Student: What is the target, and how does the starting design sit on it?

Target, an aminomethyltransferase beta-barrel domain-containing protein from Micrococcales: MGTDTKTNTVTIGTAELLGVNVIVGDHARWCGPAPEGEVDVLAQVRAHGEQYRAKAWAQGEDLHVHLSESIRGVAPGQSVVLYDDTRVIGSATISSTDRIKRKRPCPQGRRPFRTSR

Starting design, a 65-residue minibinder: SYMVGMWRLDIKPLKNMTVNEQLVMLGVIEHEIKRYLKRHDDEDAKRVLRTVRRLRRMVQRIKNQ

Computed backbone of the complex, before any changes:
Amino acid sequence: MGTDTKTNTVTIGTAELLGVNVIVGDHARWCGPAPEGEVDVLAQVRAHGEQYRAKAWAQGEDLHVHLSESIRGVAPGQSVVLYDDTRVIGSATISSTDRIKRKRPCPQGRRPFRTSR
Amino acid sequence: SYMVGMWRLDIKPLKNMTVNEQLVMLGVIEHEIKRYLKRHDDEDAKRVLRTVRRLRRMVQRIKNQ
Repeated sequence: MGTDTKTNTVTIGTAELLGVNVIVGDHARWCGPAPEGEVDVLAQVRAHGEQYRAKAWAQGEDLHVHLSESIRGVAPGQSVVLYDDTRVIGSATISSTDRIKRKRPCPQGRRPFRTSR
Repeated sequence: SYMVGMWRLDIKPLKNMTVNEQLVMLGVIEHEIKRYLKRHDDEDAKRVLRTVRRLRRMVQRIKNQ
């Protein structure tokens, strides 16, 4: 269960740490044209944070980032920065976060994400 | 000016960026410092913010040429 309220960091009964794997940002800024469709990126929270693999897409002034793993230390008001390899491609101000289960299960086995490039 | 970390921004990575990348990253850095200053009275952070704003204006002028 994930929410955007002050209760969205519920820590009940496990050794596993809670985190987020969905980031929505606003005021997106792009170094070139905004990407068309879904792109594979490295996402970084803050100007000097670690980079994590993600899929991202623009929606008007909003940016959607779906991380390949859950990360901690993410809060609304922080910045998310997107990279293509070593090049900055854009940024946004984090407006909400979420923790969700995998959205694309593979009933007959794993489905590759290579075609989303 | 020389800067490292939050109050001392390391400008070496910025020198390897295009003008558009520099503007995005300086905007992110300015936002982070302003967010910090809402909660803290820190003269070093205020000086860094002024330097970042000056750099943003300089880079914007370069872009506009």

Tutor: All the structures and outcomes here are computed, not measured. The binder lays its second helix across the target's strands and loops. Its Asn20, Glu21, Val24, Met25 and Val28 cover a patch including target Cys31, Ala47, Val81 and Val88. Farther along, its His31 and Arg35 meet target Gly77, and its Glu32 meets target Arg46 and Ala47.

Student: What happens with glutamine in place of the binder's Glu21, glutamate in place of Met25 and aspartate in place of Glu32?

Tutor: That comes out far behind in the prediction, with no reliable placement. Met25 lies against target Ala47, Val81 and Val88, where burying a charge is probably costly.

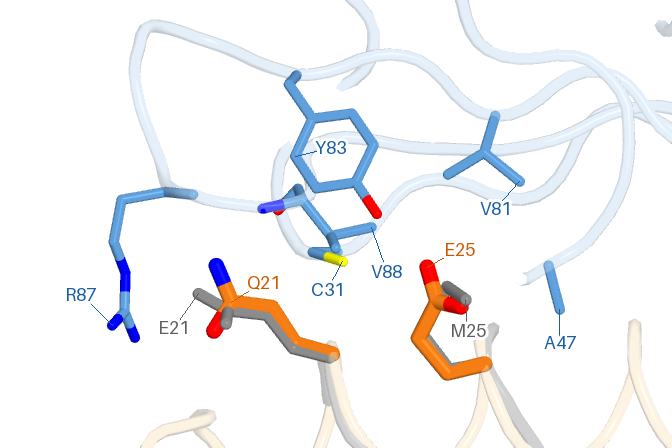
Glu25 and Gln21 are overlaid on the baseline pose near target Val81 and Val88, with old side chains gray, new ones orange and target residues blue. Here and below, any dashes link polar atoms that lie close in one sampled model; only those that persist from model to model count as bonds in the text.

Student: And phenylalanine in place of both Met17 and Asn20, with isoleucine in place of Val28?

Tutor: The prediction puts it far behind and cannot settle on a pose. Each side chain grows, possibly crowding position 20 against target Cys31, or position 28 against target Ser79 and Val81.

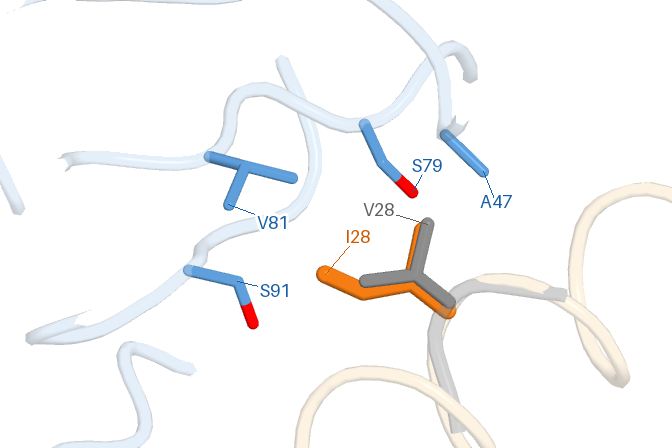
Ile28 is overlaid on the baseline pose near target Ala47, Ser79 and Val81.

Student: What about aspartate in place of Asn20, arginine in place of Gln22 and phenylalanine in place of Ile29?

Tutor: This design comes out ahead and becomes the baseline. Asp20 still touches target Cys31, though the backbone hydrogen bond goes, and Arg22 makes no lasting contact. Phe29 rests against target Ala47, which isoleucine only grazes, while binder Glu21 gains a hydrogen bond to the backbone of target Val88. Either gain might help.

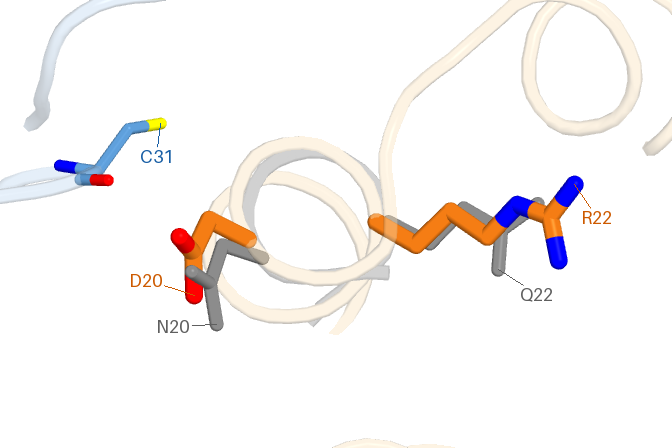
Asp20 and Arg22 are shown with target Cys31.

Student: How about proline in place of Glu21, arginine in place of Leu23, and alanine in place of both Phe29 and Arg35?

Tutor: It falls far behind, with no dependable pose. Proline can distort a helix, and the alanines remove side chains that touch target Ala47 and Gly77. Any of these could contribute.

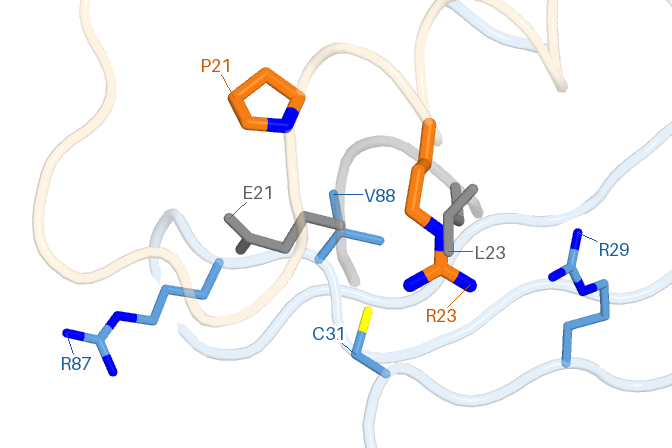
Pro21 and Arg23 are overlaid on the baseline pose near target Arg29, Cys31 and Val88.

Student: Suppose we put glutamine in place of both Asp20 and Glu21, and aspartate in place of Glu32?

Tutor: In the prediction, that ends up far behind. Gln20 still touches target Cys31, but Gln21 loses target Arg87. Asp32 hydrogen-bonds to target Ala47 and Ser79 but leaves Arg46. Binder Val24 and Met25 also lose contact with target Val88 and Val81, respectively. Extra hydrogen bonding apparently cannot make up for lost packing.

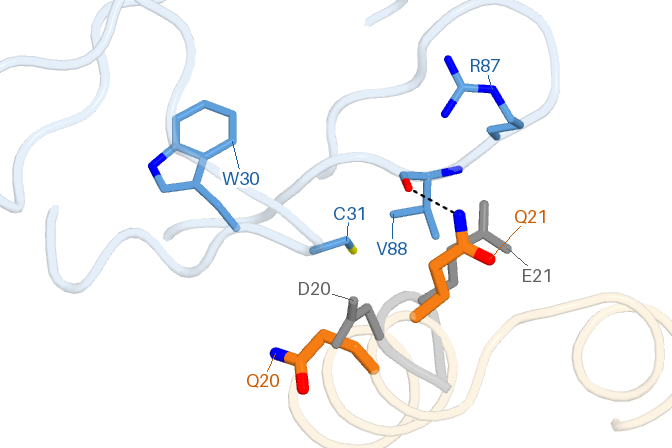
Gln21 and Gln20 are shown with target Cys31, Arg87 and Val88.

Student: What of phenylalanine in place of Met25, isoleucine in place of Val28, lysine in place of Arg35 and glycine in place of Arg56?

Tutor: The design comes out far behind and has no trustworthy pose. Removing binder Arg56 should ease repulsion from target Arg29, but glycine can weaken a helix, and the bulkier residues at 25 and 28 may fit poorly around target Val81.

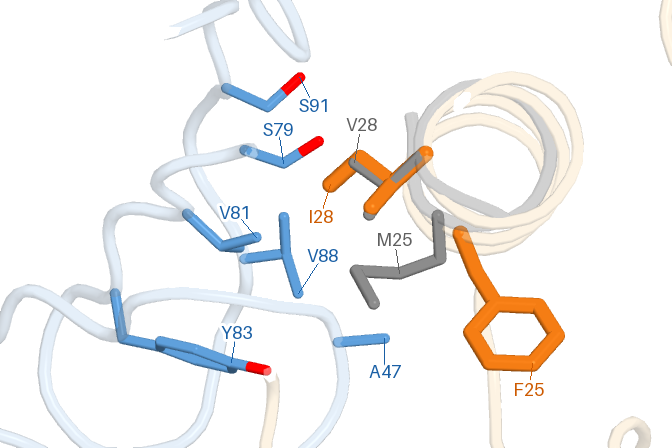
Ile28 and Phe25 are overlaid on the baseline pose near target Ser79, Val81 and Val88.

Student: And glutamate in place of each of Gly5, Asp10 and Gln60, with aspartate in place of Gly27?

Tutor: The prediction puts this ahead, so all four changes carry forward. The longer Glu10 reaches target His48, and binder Val24 gains contact with target Arg29. Asp27 only brushes that arginine, while Glu5 and Glu60 have no stable contacts. Added negative charge may suit this arginine-rich surface, and replacing glycines may steady the helices.

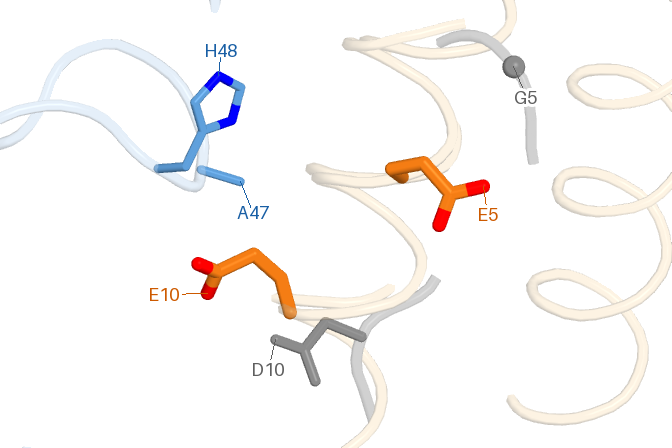
Glu10 and Glu5 are shown with target Ala47 and His48.

Student: What about glutamine in place of Met6, isoleucine in place of Glu21 and asparagine in place of Leu23?

Tutor: It lands far behind, and its placement is uncertain. In this baseline, Met6 touches target His48 and Glu21 forms a salt bridge with target Arg87. Isoleucine cannot form that bridge, and both it and asparagine suit a helix less well than the residues they replace.

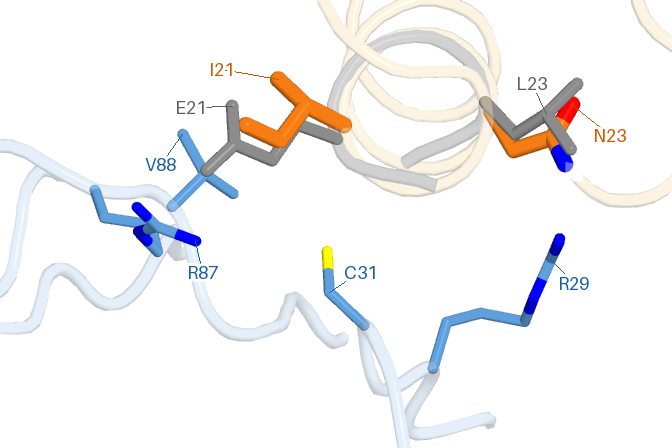
Ile21 and Asn23 are shown with target Arg29, Arg87 and Val88.

Student: How does leucine in place of Met17 fare, with tyrosine in place of Phe29 and lysine in place of Glu32?

Tutor: Far behind in the prediction, without a convincing pose. Glu32 lies against target Arg46, so reversing its charge plausibly causes repulsion, though the other changes may contribute.

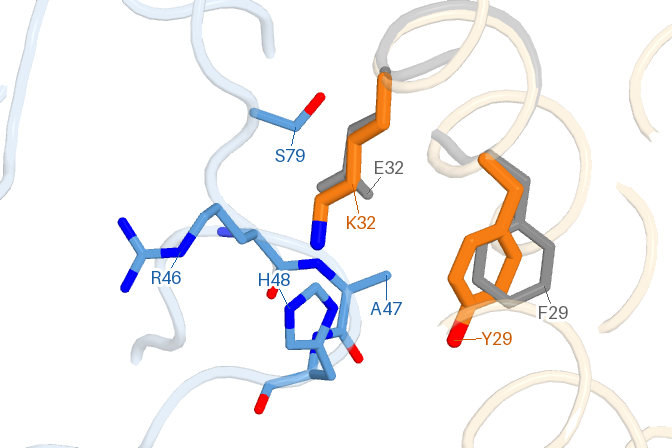
Lys32 and Tyr29 are overlaid on the baseline pose near target Arg46 and Ala47.

Student: And threonine in place of Glu10, phenylalanine in place of Met17, methionine in place of Glu21 and glutamine in place of Leu23?

Tutor: This comes out far behind, with no clear docking position. Met17 and Leu23 hardly meet the target, so suspicion falls more on losing the glutamates beside target His48 and Arg87.

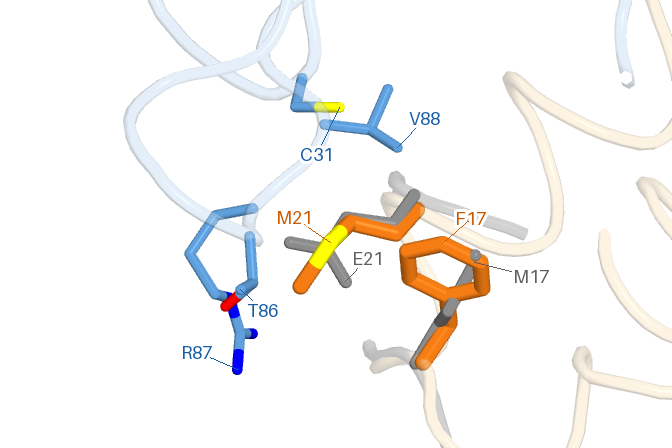
Met21 and Phe17 are overlaid on the baseline pose near target Arg87 and Val88.

Student: What about histidine in place of Glu21, isoleucine in place of Val24 and lysine in place of Glu32?

Tutor: The prediction leaves it far behind, its pose unresolved. Acids disappear beside target Arg87 and Arg46, and isoleucine may crowd the space among target Cys31, Val88 and Gly90.

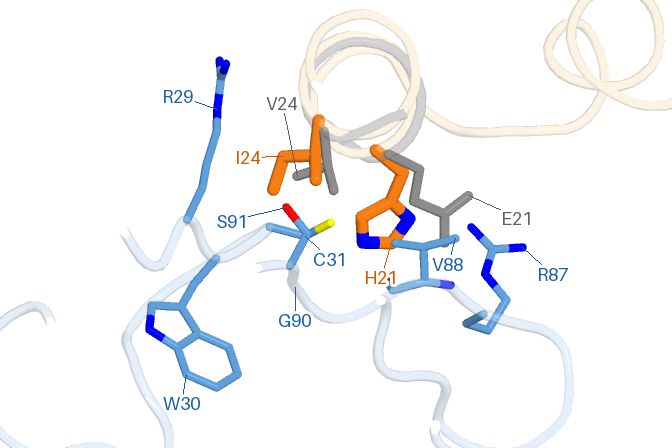
Ile24 and His21 are overlaid on the baseline pose near target Cys31, Arg87 and Val88.

Student: Suppose we put glutamate in place of both Asp20 and Asp27, and aspartate in place of Glu21?

Tutor: That finishes far behind, lacking a reliable pose. Every charge is preserved, which suggests that side-chain length matters. Asp21 may be too short to reproduce glutamate's contacts with target Arg87 and Val88.

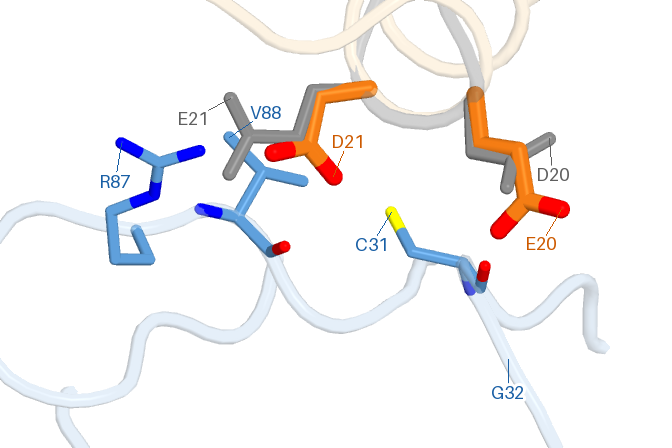
Asp21 and Glu20 are overlaid on the baseline pose near target Cys31, Arg87 and Val88.

Student: And asparagine in place of Glu10, tyrosine in place of Thr18 and threonine in place of Glu32?

Tutor: It comes out far behind. Asn10 hydrogen-bonds to the backbone of target Ala47, and Tyr18 only skims target Arg87. Thr32 loses glutamate's hold on target Arg46 and Ala47, perhaps explaining why the binder shifts. Its Val24 and Val28 part from target Arg29 and Ala47, respectively.

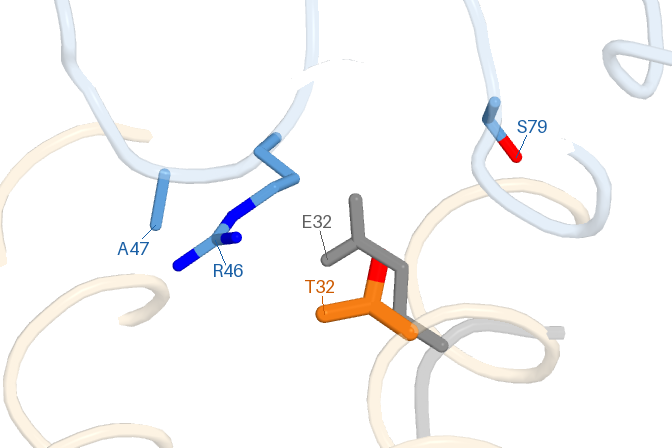
Thr32 is shown with target Arg46, Ala47 and Ser79.

Student: What of tyrosine in place of Trp7, lysine in place of Arg8 and glutamate in place of Leu9?

Tutor: This moves ahead in the prediction and becomes the baseline. None of these first-helix positions holds a steady target contact, before or after, so the effect seems indirect. Binder Glu10 and Glu32 now form salt bridges with target Arg46, and binder Val28 packs against it. That apparently outweighs losing the bridge to target Arg87 and the contacts of binder Val28 and Phe29 with target Ala47.

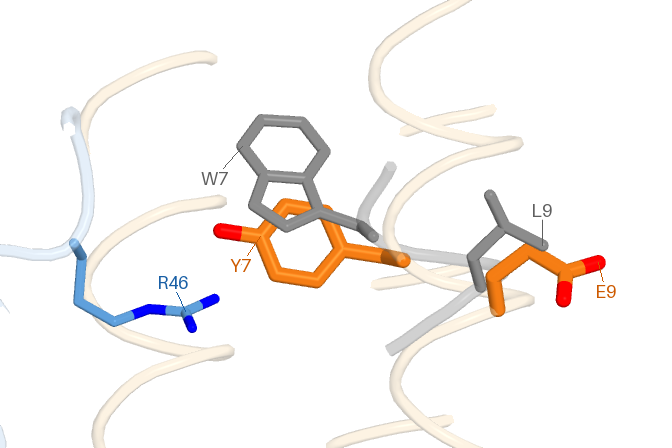
Glu9 and Tyr7 are shown with target Arg46.

Student: How about tryptophan in place of Val24, asparagine in place of Glu32 and methionine in place of Arg35?

Tutor: That drops far behind, with no secure placement. Tryptophan is probably too large for valine's spot against target Cys31, Val88 and Gly90, and asparagine cannot keep the salt bridge to target Arg46.

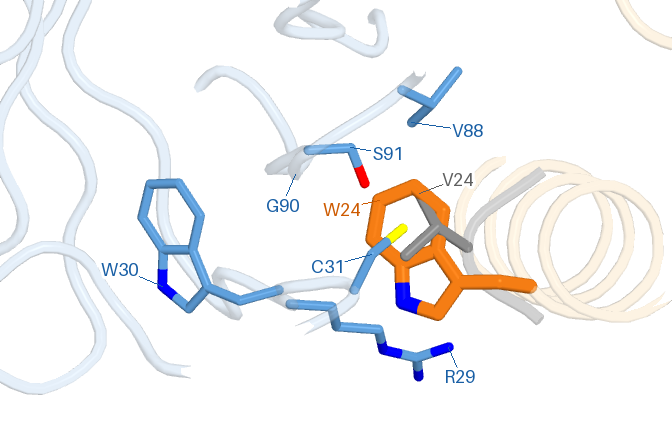
Trp24 is shown with target Cys31, Val88 and Gly90.

Student: And tyrosine in place of Glu10, threonine in place of Asp20, aspartate in place of Met25 and glutamate in place of Asp27?

Tutor: The prediction has it far behind, with no credible pose. Tyr10 cannot form a salt bridge with target Arg46, and Asp25 brings charge to a hydrophobic patch. Lengthening Asp27 may also disturb the bridge it makes to target Arg29 in this baseline.

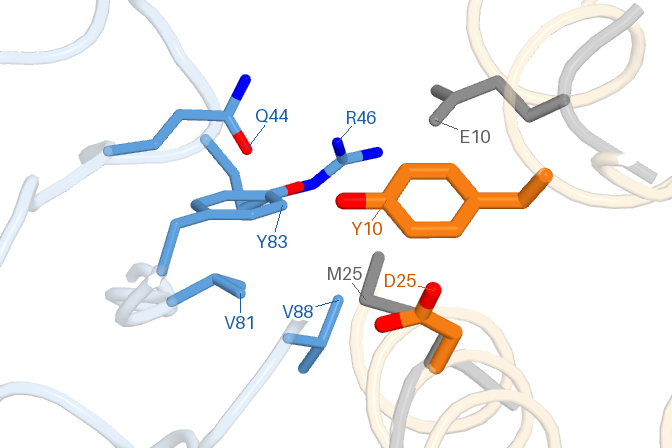
Asp25 and Tyr10 are overlaid on the baseline pose near target Arg46, Val81 and Val88.

Student: What about glutamate in place of Thr18, glutamine in place of Met25 and threonine in place of Arg35?

Tutor: This design comes out far behind. Glu18, like threonine, scarcely reaches target Arg87. Gln25 keeps target Val88 and hydrogen-bonds to Tyr83 but loses Val81, while Thr35 loses target Gly77. The new polar contact seems a poor trade for that packing.

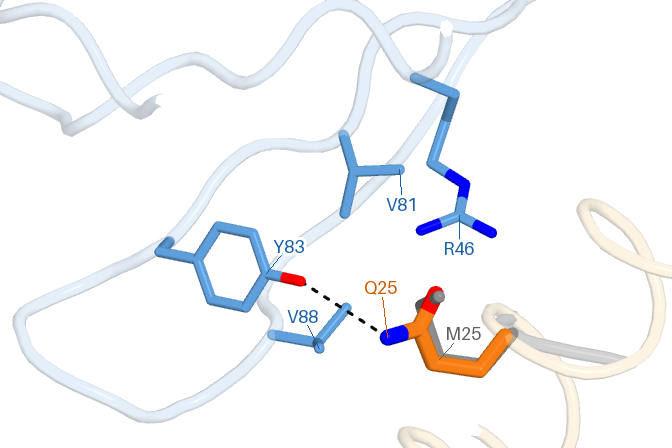
Gln25 is shown with target Val81, Tyr83 and Val88.

Student: Which design is best overall?

Tutor: The one carrying Glu5, Tyr7, Lys8, Glu9, Glu10, Asp20, Arg22, Asp27, Phe29 and Glu60. It comes out far ahead of the start, with a confidently predicted interface.

Its sequence: SYMVEMYKEEIKPLKNMTVDERLVMLDVFEHEIKRYLKRHDDEDAKRVLRTVRRLRRMVERIKNQ

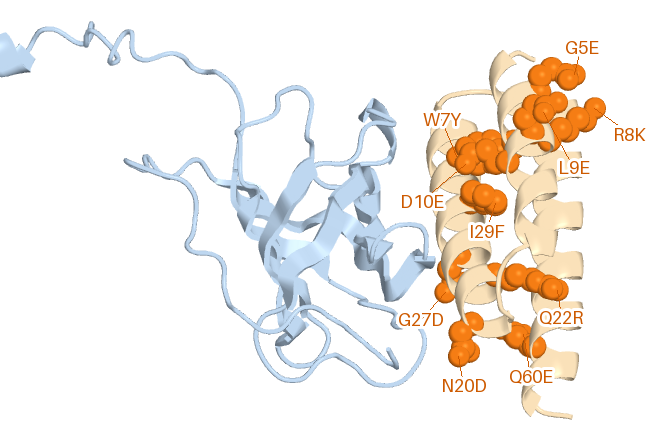
The final complex shows the target in pale blue and the binder in pale orange, with side chains that differ from the start as orange spheres.

Student: So what does this target want from a binder?

Tutor: The predictions favor a helix with a hydrophobic center: compact valines at binder positions 24 and 28 and flexible methionine at 25, covering target Cys31, Ser79, Val81, Val88 and Gly90. Around it they favor acids, with Glu10 and Glu32 pairing with target Arg46 and Asp27 with target Arg29. Binder Asp20 rests on target Cys31, Glu21 packs against target Arg87 and hydrogen-bonds to the Val88 backbone, and His31 and Arg35 hold target Gly77.

They disfavor extra bulk in the center, polar residues at 25, and replacing Glu21, Glu32 or Arg35, even conservatively. Since every design combines several changes, these are patterns, and no single change is shown to be responsible.